Client: An isoleucine on one of the target's helices stands out, lying within reach of both the first and third helices of my minibinder. The target is a STAS domain-containing protein from Planctomycetia.

Target sequence: MSNPEFEFIKMSMVGDVAVVEVLAKELRFPNQAEELSYELGLVVAQEWAAKTLVNLSRTHFIGSTAFAVFFRLVAKAKEQARSVKFCGMTEDVRIGADIIGLDKLAEIYDTEDEALESFTQNPDAPAFES

Starting binder: MLELAETWLELFDRLKKYLPKGDAEELERLLLELYRMVMSGEYSEEEVEEQARKAVDLFNKLLGKAAENVKEKRRGEPN

Co-folded model of the target and the binder:
């Protein structure tokens, strides 16, 4: 088994969940989002990545292009009966995600542990709603 | 590219509820122009990229302002 060399993410397996840690402190520019999209595509194309958790705890700013990448990732995963969830967003990032409605498409958890637990309960675990 | 332009319009539809009318109209105009340029296929890659940069820059600025306003409301109320 050889390790793929990722520049923009750090990938690991926790049980059967592919945990993807986004390494950028800011996803401000379109070319960053494009490179992130390429590396995310490599992971979610794998047979072993039916469950993917995107950890954003290192990222303090997410621009519109990167949000668009995440939006498309979730939409495609749903079409393929795959699950993508998010965790670790800072307050600023989470507010942006809520504004553009990412929370309407995917579950967003405060911590990685909470997100990992959600994969063992029900694939349709209820979205956070008030 | 076309998928991105379509996705940005979907995100804009959600963002516009947080924007003053003038800002929303300006961003919408940039995004619709980008979409039309891509759909027509009659523009150079440089022209499409320039329009995309303009739209993304404004999108990011307005999203940041909207998020900041939401954050300020959550922290409390100055009288």
């Amino acid at each position: 088994m050889s390790n793929p060399e990722f520049e923009f993410i750090k990938m690991s397996m926790v049980g059967d969940v592919a945990v993807v840690e986004v390494l950028a402190k800011e996803l401000r520019f379109p070319n960053q989002a494009e490179e992130l999209s390429y590396e995310l595509g490599l992971v979610v194309a794998q047979e072993w990545a039916a469950k993917t958790l995107v950890n954003l705890s290192r990222t303090h700013f997410i621009g519109s292009t990167a949000f668009a990448v995440f939006f498309r990732l979730v939409a495609k995963a749903k079409e393929q009966a795959r699950s993508v969830k998010f965790c670790g967003m800072t307050e600023d990032v989470r507010i942006g995600a809520d504004i553009i409605g990412l929370d309407k498409l995917a579950e967003i958890y405060d911590t990685e542990d909470e997100a990992l637990e959600s994969f063992t309960q029900n694939p349709d675990a209820p979205a956070f709603e008030s | 590219m076309l998928e991105l332009a379509e996705t940005w319009l979907e995100l804009f539809d959600r963002l516009k509820k947080y924007l003053p009318k003038g800002d929303a109209e300006e961003l919408e105009r940039l995004l619709l122009e980008l979409y039309r340029m891509v759909m027509s296929g009659e523009y150079s890659e440089e022209e499409v990229e320039e329009q995309a940069r303009k739209a993304v820059d404004l999108f990011n600025k307005l999203l940041g302002k909207a998020a900041e306003n939401v954050k300020e409301k959550r922290r409390g109320e100055p009288n």

Consultant: That is the target's Ile99, part of a nonpolar surface with Phe67, Phe71, Ile95 and Ile100. The site also includes its polar Ser64, Arg72 and Asp92. Every structure and outcome here is a computed prediction, and none is a laboratory measurement. Each step compares replacements in the binder with the best design so far, the incumbent.

Client: Is the p.Arg14Ala/p.Tyr18His variant predicted to be a stronger binder?

Consultant: No, it is predicted to bind about as well, so the start remains the incumbent. In helix 1, Ala14 keeps arginine's contact with target Ile100 but gives up target Phe71 and a hydrogen bond to the target's Gly101 backbone. His18 rests against target Ile99, as tyrosine does.

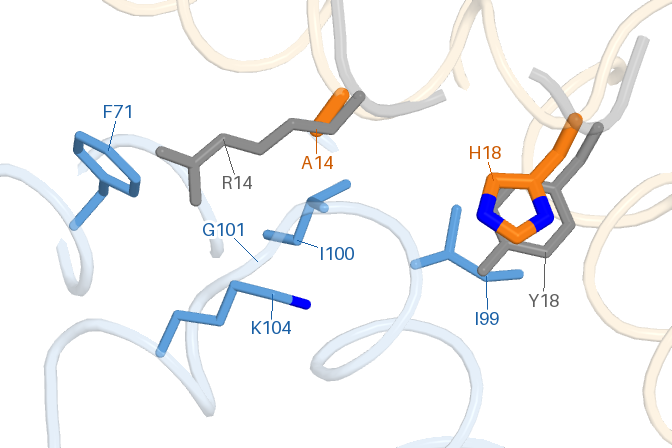
The p.Arg14Ala/p.Tyr18His replacements, with old side chains gray, new ones orange, and target residues including Phe71, Ile99 and Ile100 blue. Only one of the repeated predictions is pictured each time, with dashes for its possible hydrogen bonds; the discussion ignores those that don't recur across predictions.

Client: Does p.Val56Trp/p.Phe59Leu improve predicted binding, or is it a liability?

Consultant: It's a large predicted liability, and is dropped. In helix 3, Val56 only grazes the target, whereas Trp56 meets target Thr65 and makes a backbone hydrogen bond to target Ser64. Leu59 still touches that serine, but binder Leu11 loses target Phe67. Either the added bulk or the lost ring could be responsible.

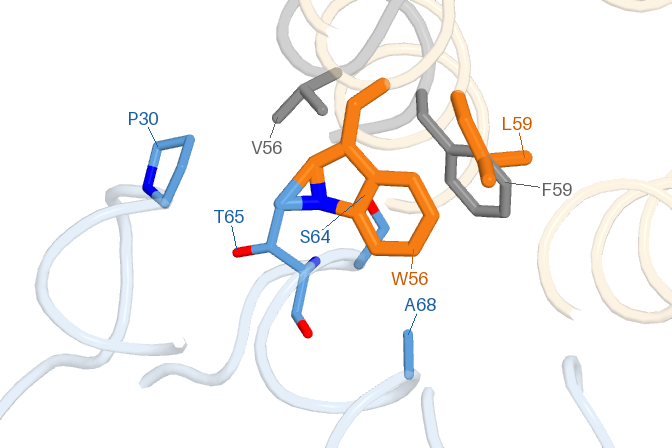
The p.Val56Trp/p.Phe59Leu replacements near target Pro30, Ser64 and Thr65.

Client: With p.Arg14Tyr, would you expect a stronger or weaker binder?

Consultant: Stronger, by prediction, and it becomes the incumbent. Tyr14 forgoes arginine's hydrogen bond but lies against target Gly101 and Lys104 as well as Phe71 and Ile100. Binder Phe59 also reaches target Ile100. An uncharged ring may suit this largely nonpolar patch beside a lysine better than a positive side chain does.

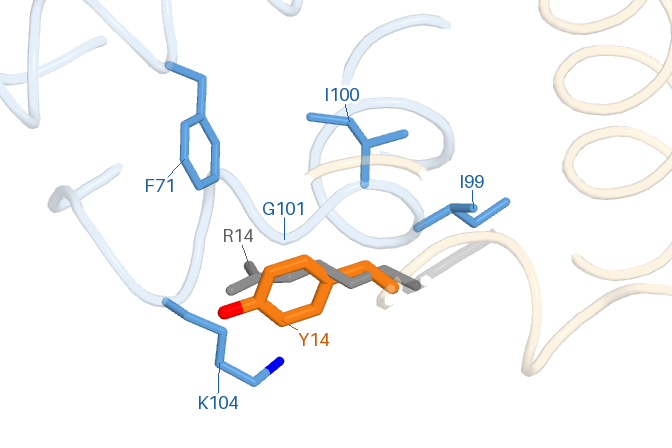
The p.Arg14Tyr replacement beside target Phe71, Ile100, Gly101 and Lys104.

Client: Before I put p.Tyr18Val on the order sheet, is it expected to hurt binding?

Consultant: Yes, predicted binding suffers badly, so Tyr18 stays. Its ring reaches from helix 1 onto target Ile99, which valine scarcely brushes. Binder Phe59 also loses target Ile100, and binder Arg74 loses a salt bridge to target Asp98. Since histidine keeps the Ile99 contact, valine is probably too short.

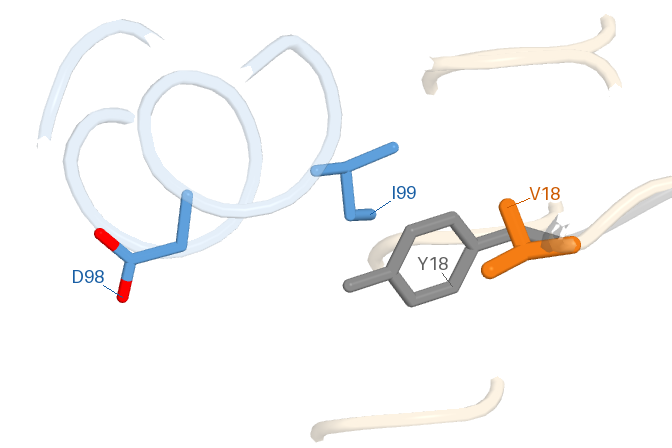
The p.Tyr18Val replacement beside target Asp98 and Ile99.

Client: Would p.Ala67Met count as affinity-maturing in the predictions?

Consultant: No, predicted affinity stays flat, and Ala67 is retained. Alanine in helix 3 hardly reaches target Ile95 and Ile99, while methionine contacts both, plus target Asp92 and Gly96. The salt bridge from binder Arg74 to target Asp98 disappears, perhaps offsetting the extra packing.

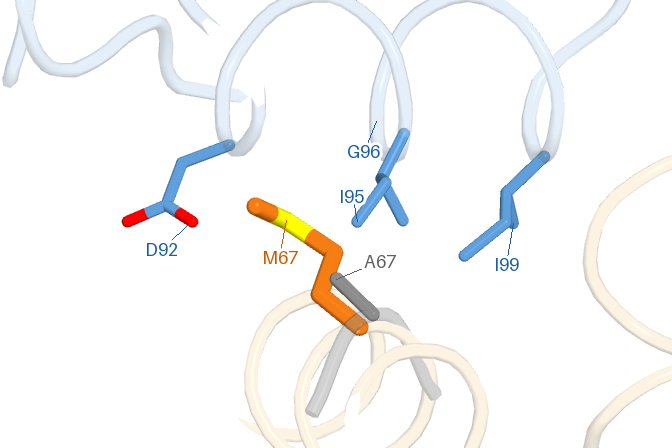
The p.Ala67Met replacement with target Asp92, Ile95, Gly96 and Ile99.

Client: True or false: with p.Lys71Asn, predicted binding falls below the incumbent's.

Consultant: True, it is predicted to bind less well, so Lys71 stays. This helix 3 lysine forms a salt bridge with target Asp92 and touches target Glu91 and Ile95. The shorter, neutral asparagine keeps only Ile95, suggesting that this acidic edge favors a long, positive side chain.

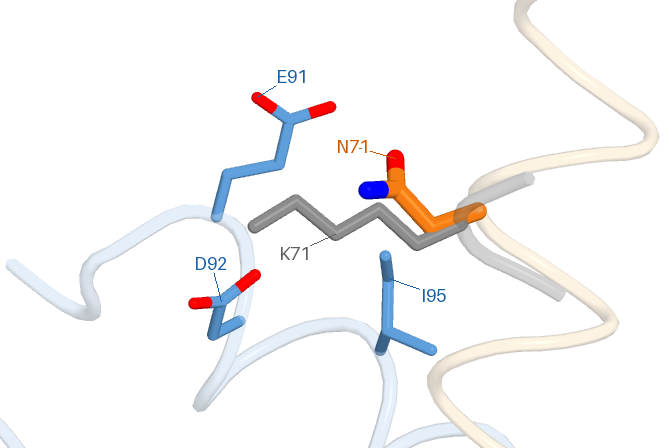
The p.Lys71Asn replacement near target Glu91, Asp92 and Ile95.

Client: Is the p.Phe59His/p.Val70Trp variant modelled as a stronger binder?

Consultant: No, it is modelled as far weaker, and is set aside. In the incumbent's helix 3, Phe59 contacts target Ser64 and Ile100, and Val70 contacts target Ile95 and Ile99. The variant cannot be placed reliably on the target, so there are no new contacts to explain the result.

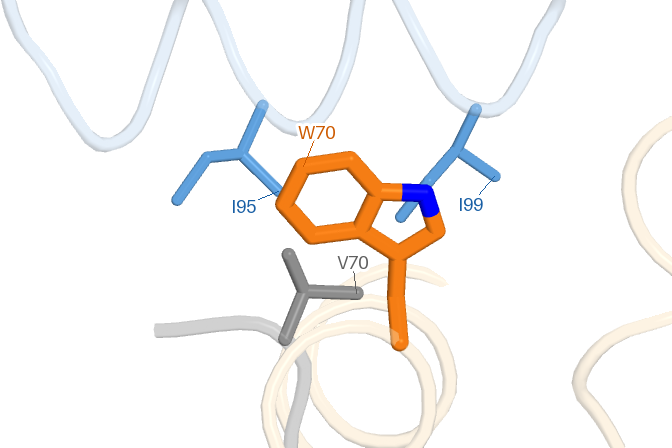
The p.Val70Trp replacement beside target Ile95 and Ile99.

Client: Does p.Tyr14His improve computed binding, or is it a liability?

Consultant: Neither; it's predicted to be neutral, and Tyr14 remains. The smaller ring holds on to target Ile100 and Gly101 while letting go of Phe71 and Lys104, so those latter contacts appear dispensable here.

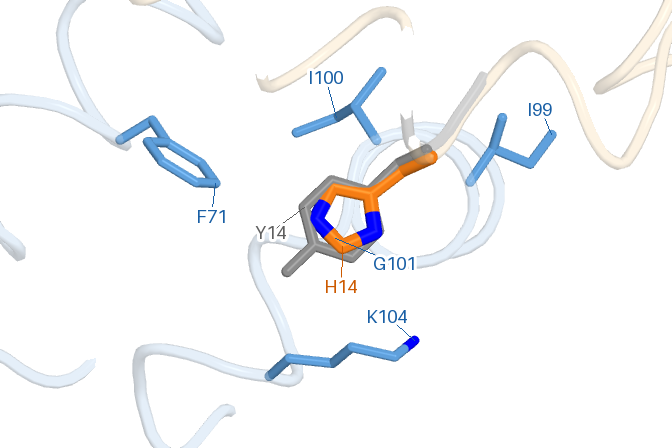
The p.Tyr14His replacement with target Phe71, Ile100, Gly101 and Lys104.

Client: With p.Arg75Asn, would you predict a stronger or weaker binder?

Consultant: Neither; predicted binding is comparable, and the incumbent stands. Arg75, late in helix 3, only skims target Glu91, and asparagine makes no lasting contact. There seems to be little to lose.

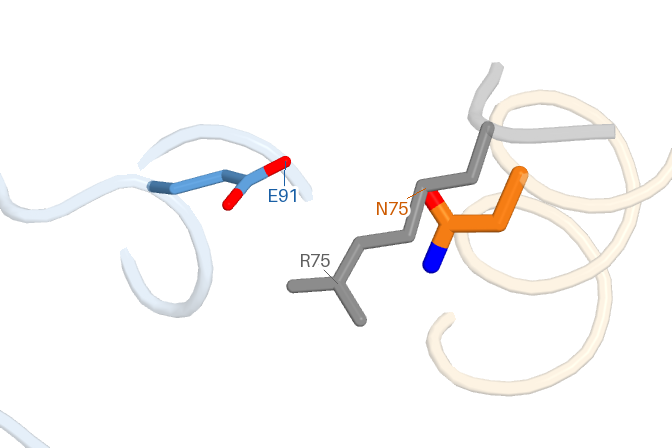
The p.Arg75Asn replacement near target Glu91.

Client: Before I order p.Tyr14Val, is it predicted to hurt binding?

Consultant: Yes, predicted binding suffers greatly, so Tyr14 is kept. Of tyrosine's target partners, valine retains only Ile100, which binder Phe59 now loses, although binder Trp8 gains a hydrogen bond to the target's Ser64 backbone. Alanine at 14 also touches only Ile100 and is tolerated in the first step, so the trouble may be valine's branched shape, which sits poorly in helices.

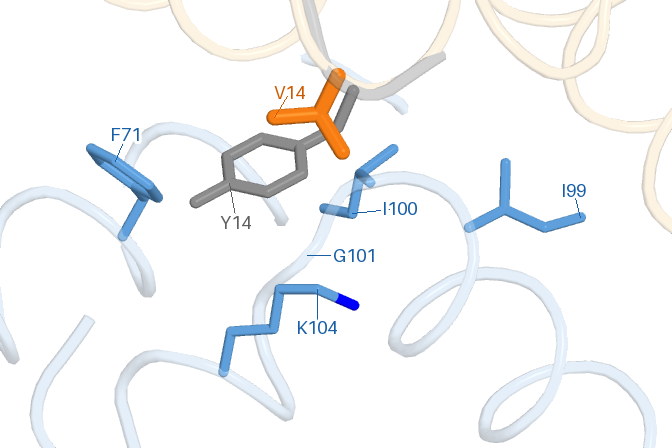
The p.Tyr14Val replacement beside target Phe71, Ile100 and Lys104.

Client: Would p.Phe59Tyr/p.Asn60His be expected to mature affinity?

Consultant: No, it sharply erodes predicted affinity, and neither replacement is kept. In the incumbent's helix 3, Asn60 hydrogen-bonds to the backbone and side chain of target Ser64, with Phe59 packed alongside. The variant has no trustworthy bound arrangement. Larger side chains may disrupt that close fit, but neither can be singled out.

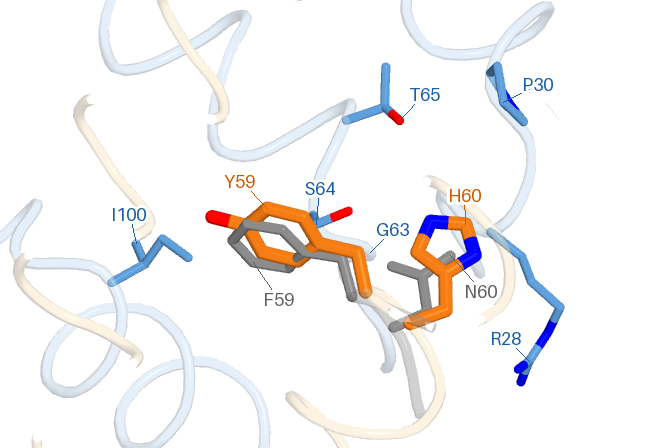
The p.Phe59Tyr/p.Asn60His replacements with target Gly63, Ser64, Thr65 and Ile100.

Client: True or false: with p.Leu11Met, modelled binding falls short of the incumbent's.

Consultant: False; it is predicted to bind better, and Met11 joins Tyr14 in the incumbent. From helix 1, methionine keeps leucine's contacts with target Phe67, Ala68, Phe71 and Ile100, and adds Ser64. Binder Leu15 gains a backbone-to-backbone hydrogen bond with target Ile99. The flexible, unbranched chain may let the helix settle more snugly.

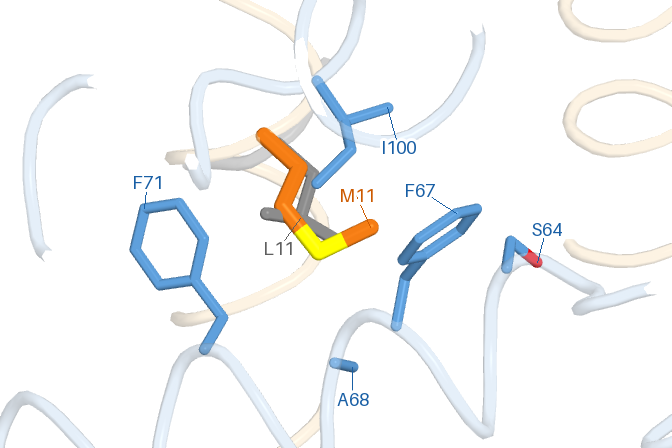
The p.Leu11Met replacement among target Ser64, Phe67, Ala68, Phe71 and Ile100.

Client: Is the p.Glu3Arg/p.Tyr14Leu variant expected to bind more strongly?

Consultant: No, it's predicted to be weaker, and is not kept. Early in helix 1, Glu3 forms a salt bridge with target Arg72, whereas Arg3 brings like charges together. Leu14 retains only target Ile100, and binder Leu15 loses its hydrogen bond to the target. Repulsion is a plausible cause, though either replacement could contribute.

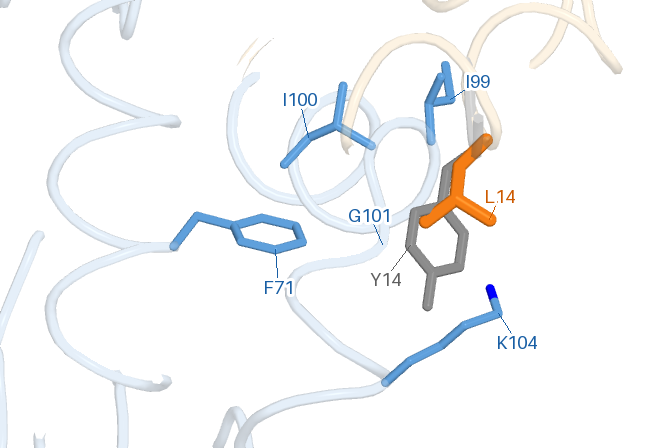
The p.Tyr14Leu replacement near target Phe71, Ile100 and Lys104.

Client: Does p.Phe59Ala/p.Ala67Tyr improve modelled binding, or is it a liability?

Consultant: It's a severe predicted liability, so the incumbent holds. Tyr67 reaches further than alanine, touching target Asp92 and Ile95 and hydrogen-bonding to the Asp92 backbone. Ala59, however, loses target Ile100 and nearly loses Ser64, while binder Leu15 and Leu63 part from target Ile99 and Phe67, respectively. Removing the ring may leave a hollow, or tyrosine may wedge the surfaces apart.

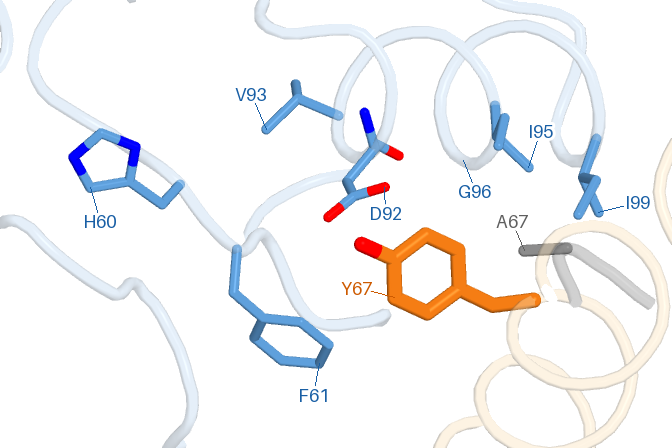
The p.Ala67Tyr replacement with target Asp92, Ile95, Gly96 and Ile99.

Client: With p.Trp8His/p.Leu15Met, would you expect stronger or weaker binding?

Consultant: Stronger, as computed, and both helix 1 replacements enter the incumbent. Trp8 touches target Thr65, while His8 also packs against target Ser64 and hydrogen-bonds to it. Met15 preserves leucine's packing and backbone bond with target Ile99. Binder Val56 and Asn60 gain packing with target Thr65 and Ser64, respectively. A compact polar ring plausibly suits these hydroxyl-bearing residues, but the credit belongs to the pair.

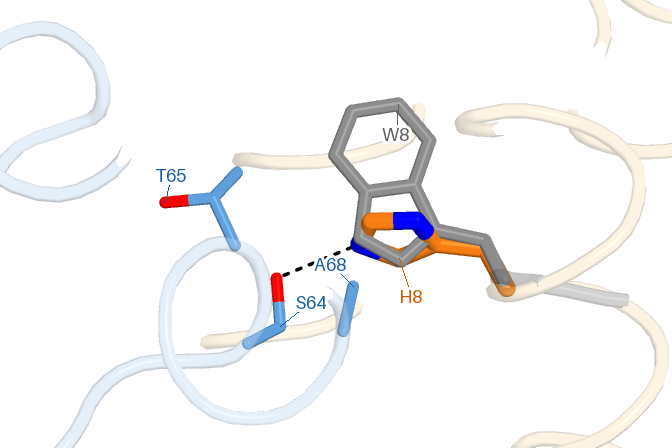
The p.Trp8His replacement beside target Ser64, Thr65 and Ala68.

Client: Before p.Glu10Ile goes on the order sheet, does it hurt predicted binding?

Consultant: No, the prediction is essentially neutral, and Glu10 stays. Either side chain leans from helix 1 against target Phe71, so the more hydrophobic one finds no new partner. Binder Asn60 loses its packing against target Ser64.

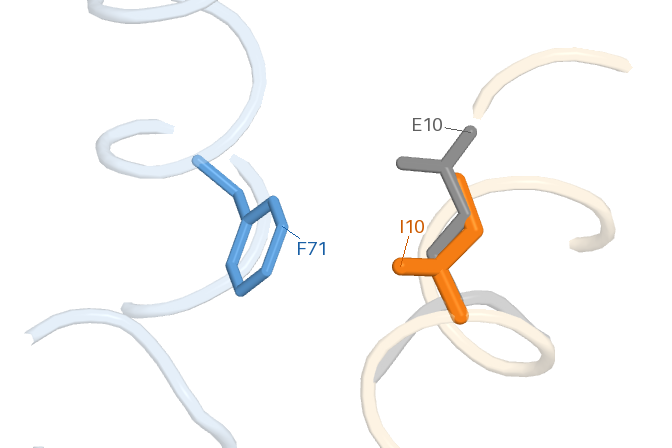
The p.Glu10Ile replacement beside target Phe71.

Client: Would p.Tyr14Ala be predicted to mature affinity?

Consultant: No, computed affinity stays flat, and Tyr14 carries on. Alanine keeps only target Ile100. Binder Met11 regains target Ser64, while binder Glu10 and Asn60 lose some packing. The contacts don't explain why losing tyrosine costs so little, though the surrounding design now differs and alanine, unlike valine, favors helices.

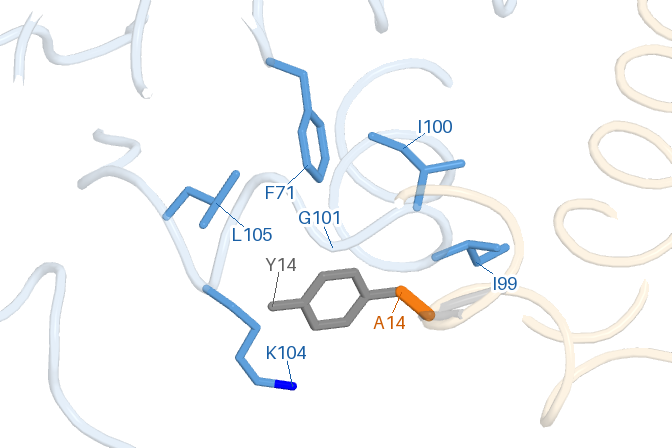
The p.Tyr14Ala replacement with target Phe71, Ile100, Gly101 and Lys104.

Client: True or false: with p.Arg74Lys, expected binding drops below the incumbent's.

Consultant: False; it is predicted to bind about as well, so Arg74 remains. In helix 3, arginine merely brushes target Ile95 and Asp98, and lysine brushes target Glu91 and Ile95. Target Arg72 trades its salt bridge with binder Glu3 for one with binder Glu10 and a hydrogen bond with binder Thr7.

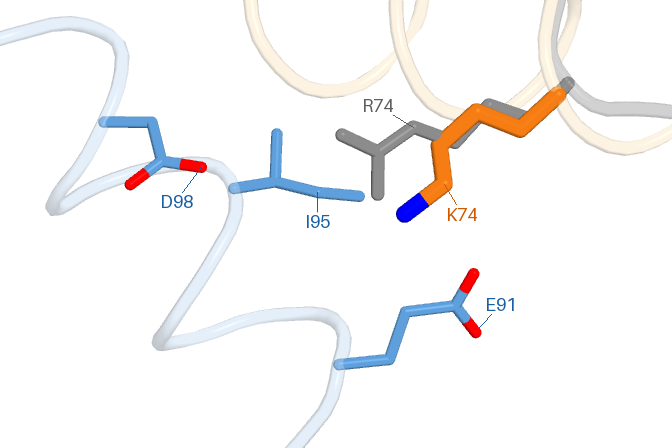
The p.Arg74Lys replacement near target Glu91, Ile95 and Asp98.

Client: Which design ranks best overall?

Consultant: The one carrying p.Trp8His/p.Leu11Met/p.Arg14Tyr/p.Leu15Met. It ranks far above the start, and its interface is predicted with confidence.

Final binder: MLELAETHLEMFDYMKKYLPKGDAEELERLLLELYRMVMSGEYSEEEVEEQARKAVDLFNKLLGKAAENVKEKRRGEPN

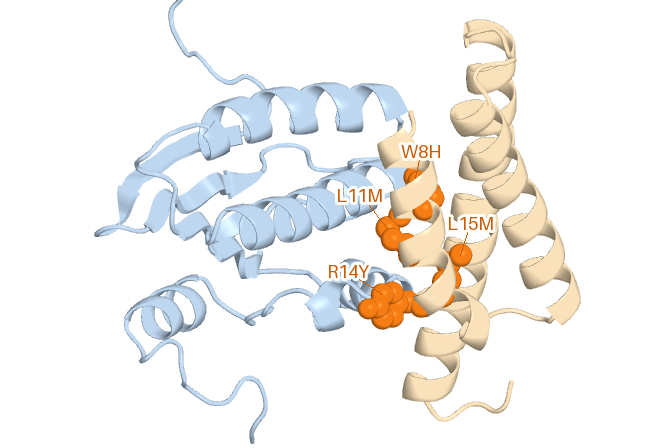
The whole final complex, with the target pale blue, the binder pale orange, and side chains that differ from the start as orange spheres.

Client: What does this target want from a binder?

Consultant: The predictions favor nonpolar cover for the target's Phe67, Phe71, Ile95, Ile99 and Ile100, supplied by binder Met11, Met15, Tyr18, Phe59, Leu63 and Val70. At binder position 14, tyrosine improves on arginine, although histidine and alanine each match it in the designs where they appear. Around that core, the predictions favor compact hydrogen-bonding side chains, binder His8 and Asn60, at target Ser64. They also favor complementary charges, with binder Lys71 facing target Asp92 and an acidic residue near target Arg72.

They argue against valine at binder position 14 or 18, against asparagine at 71 and, less certainly, against a positive charge at 3. Extra nonpolar surface at 10 or 67 brings no predicted gain. Binder Phe59 is best left in place, since every variant that alters it fares far worse, though always alongside another replacement.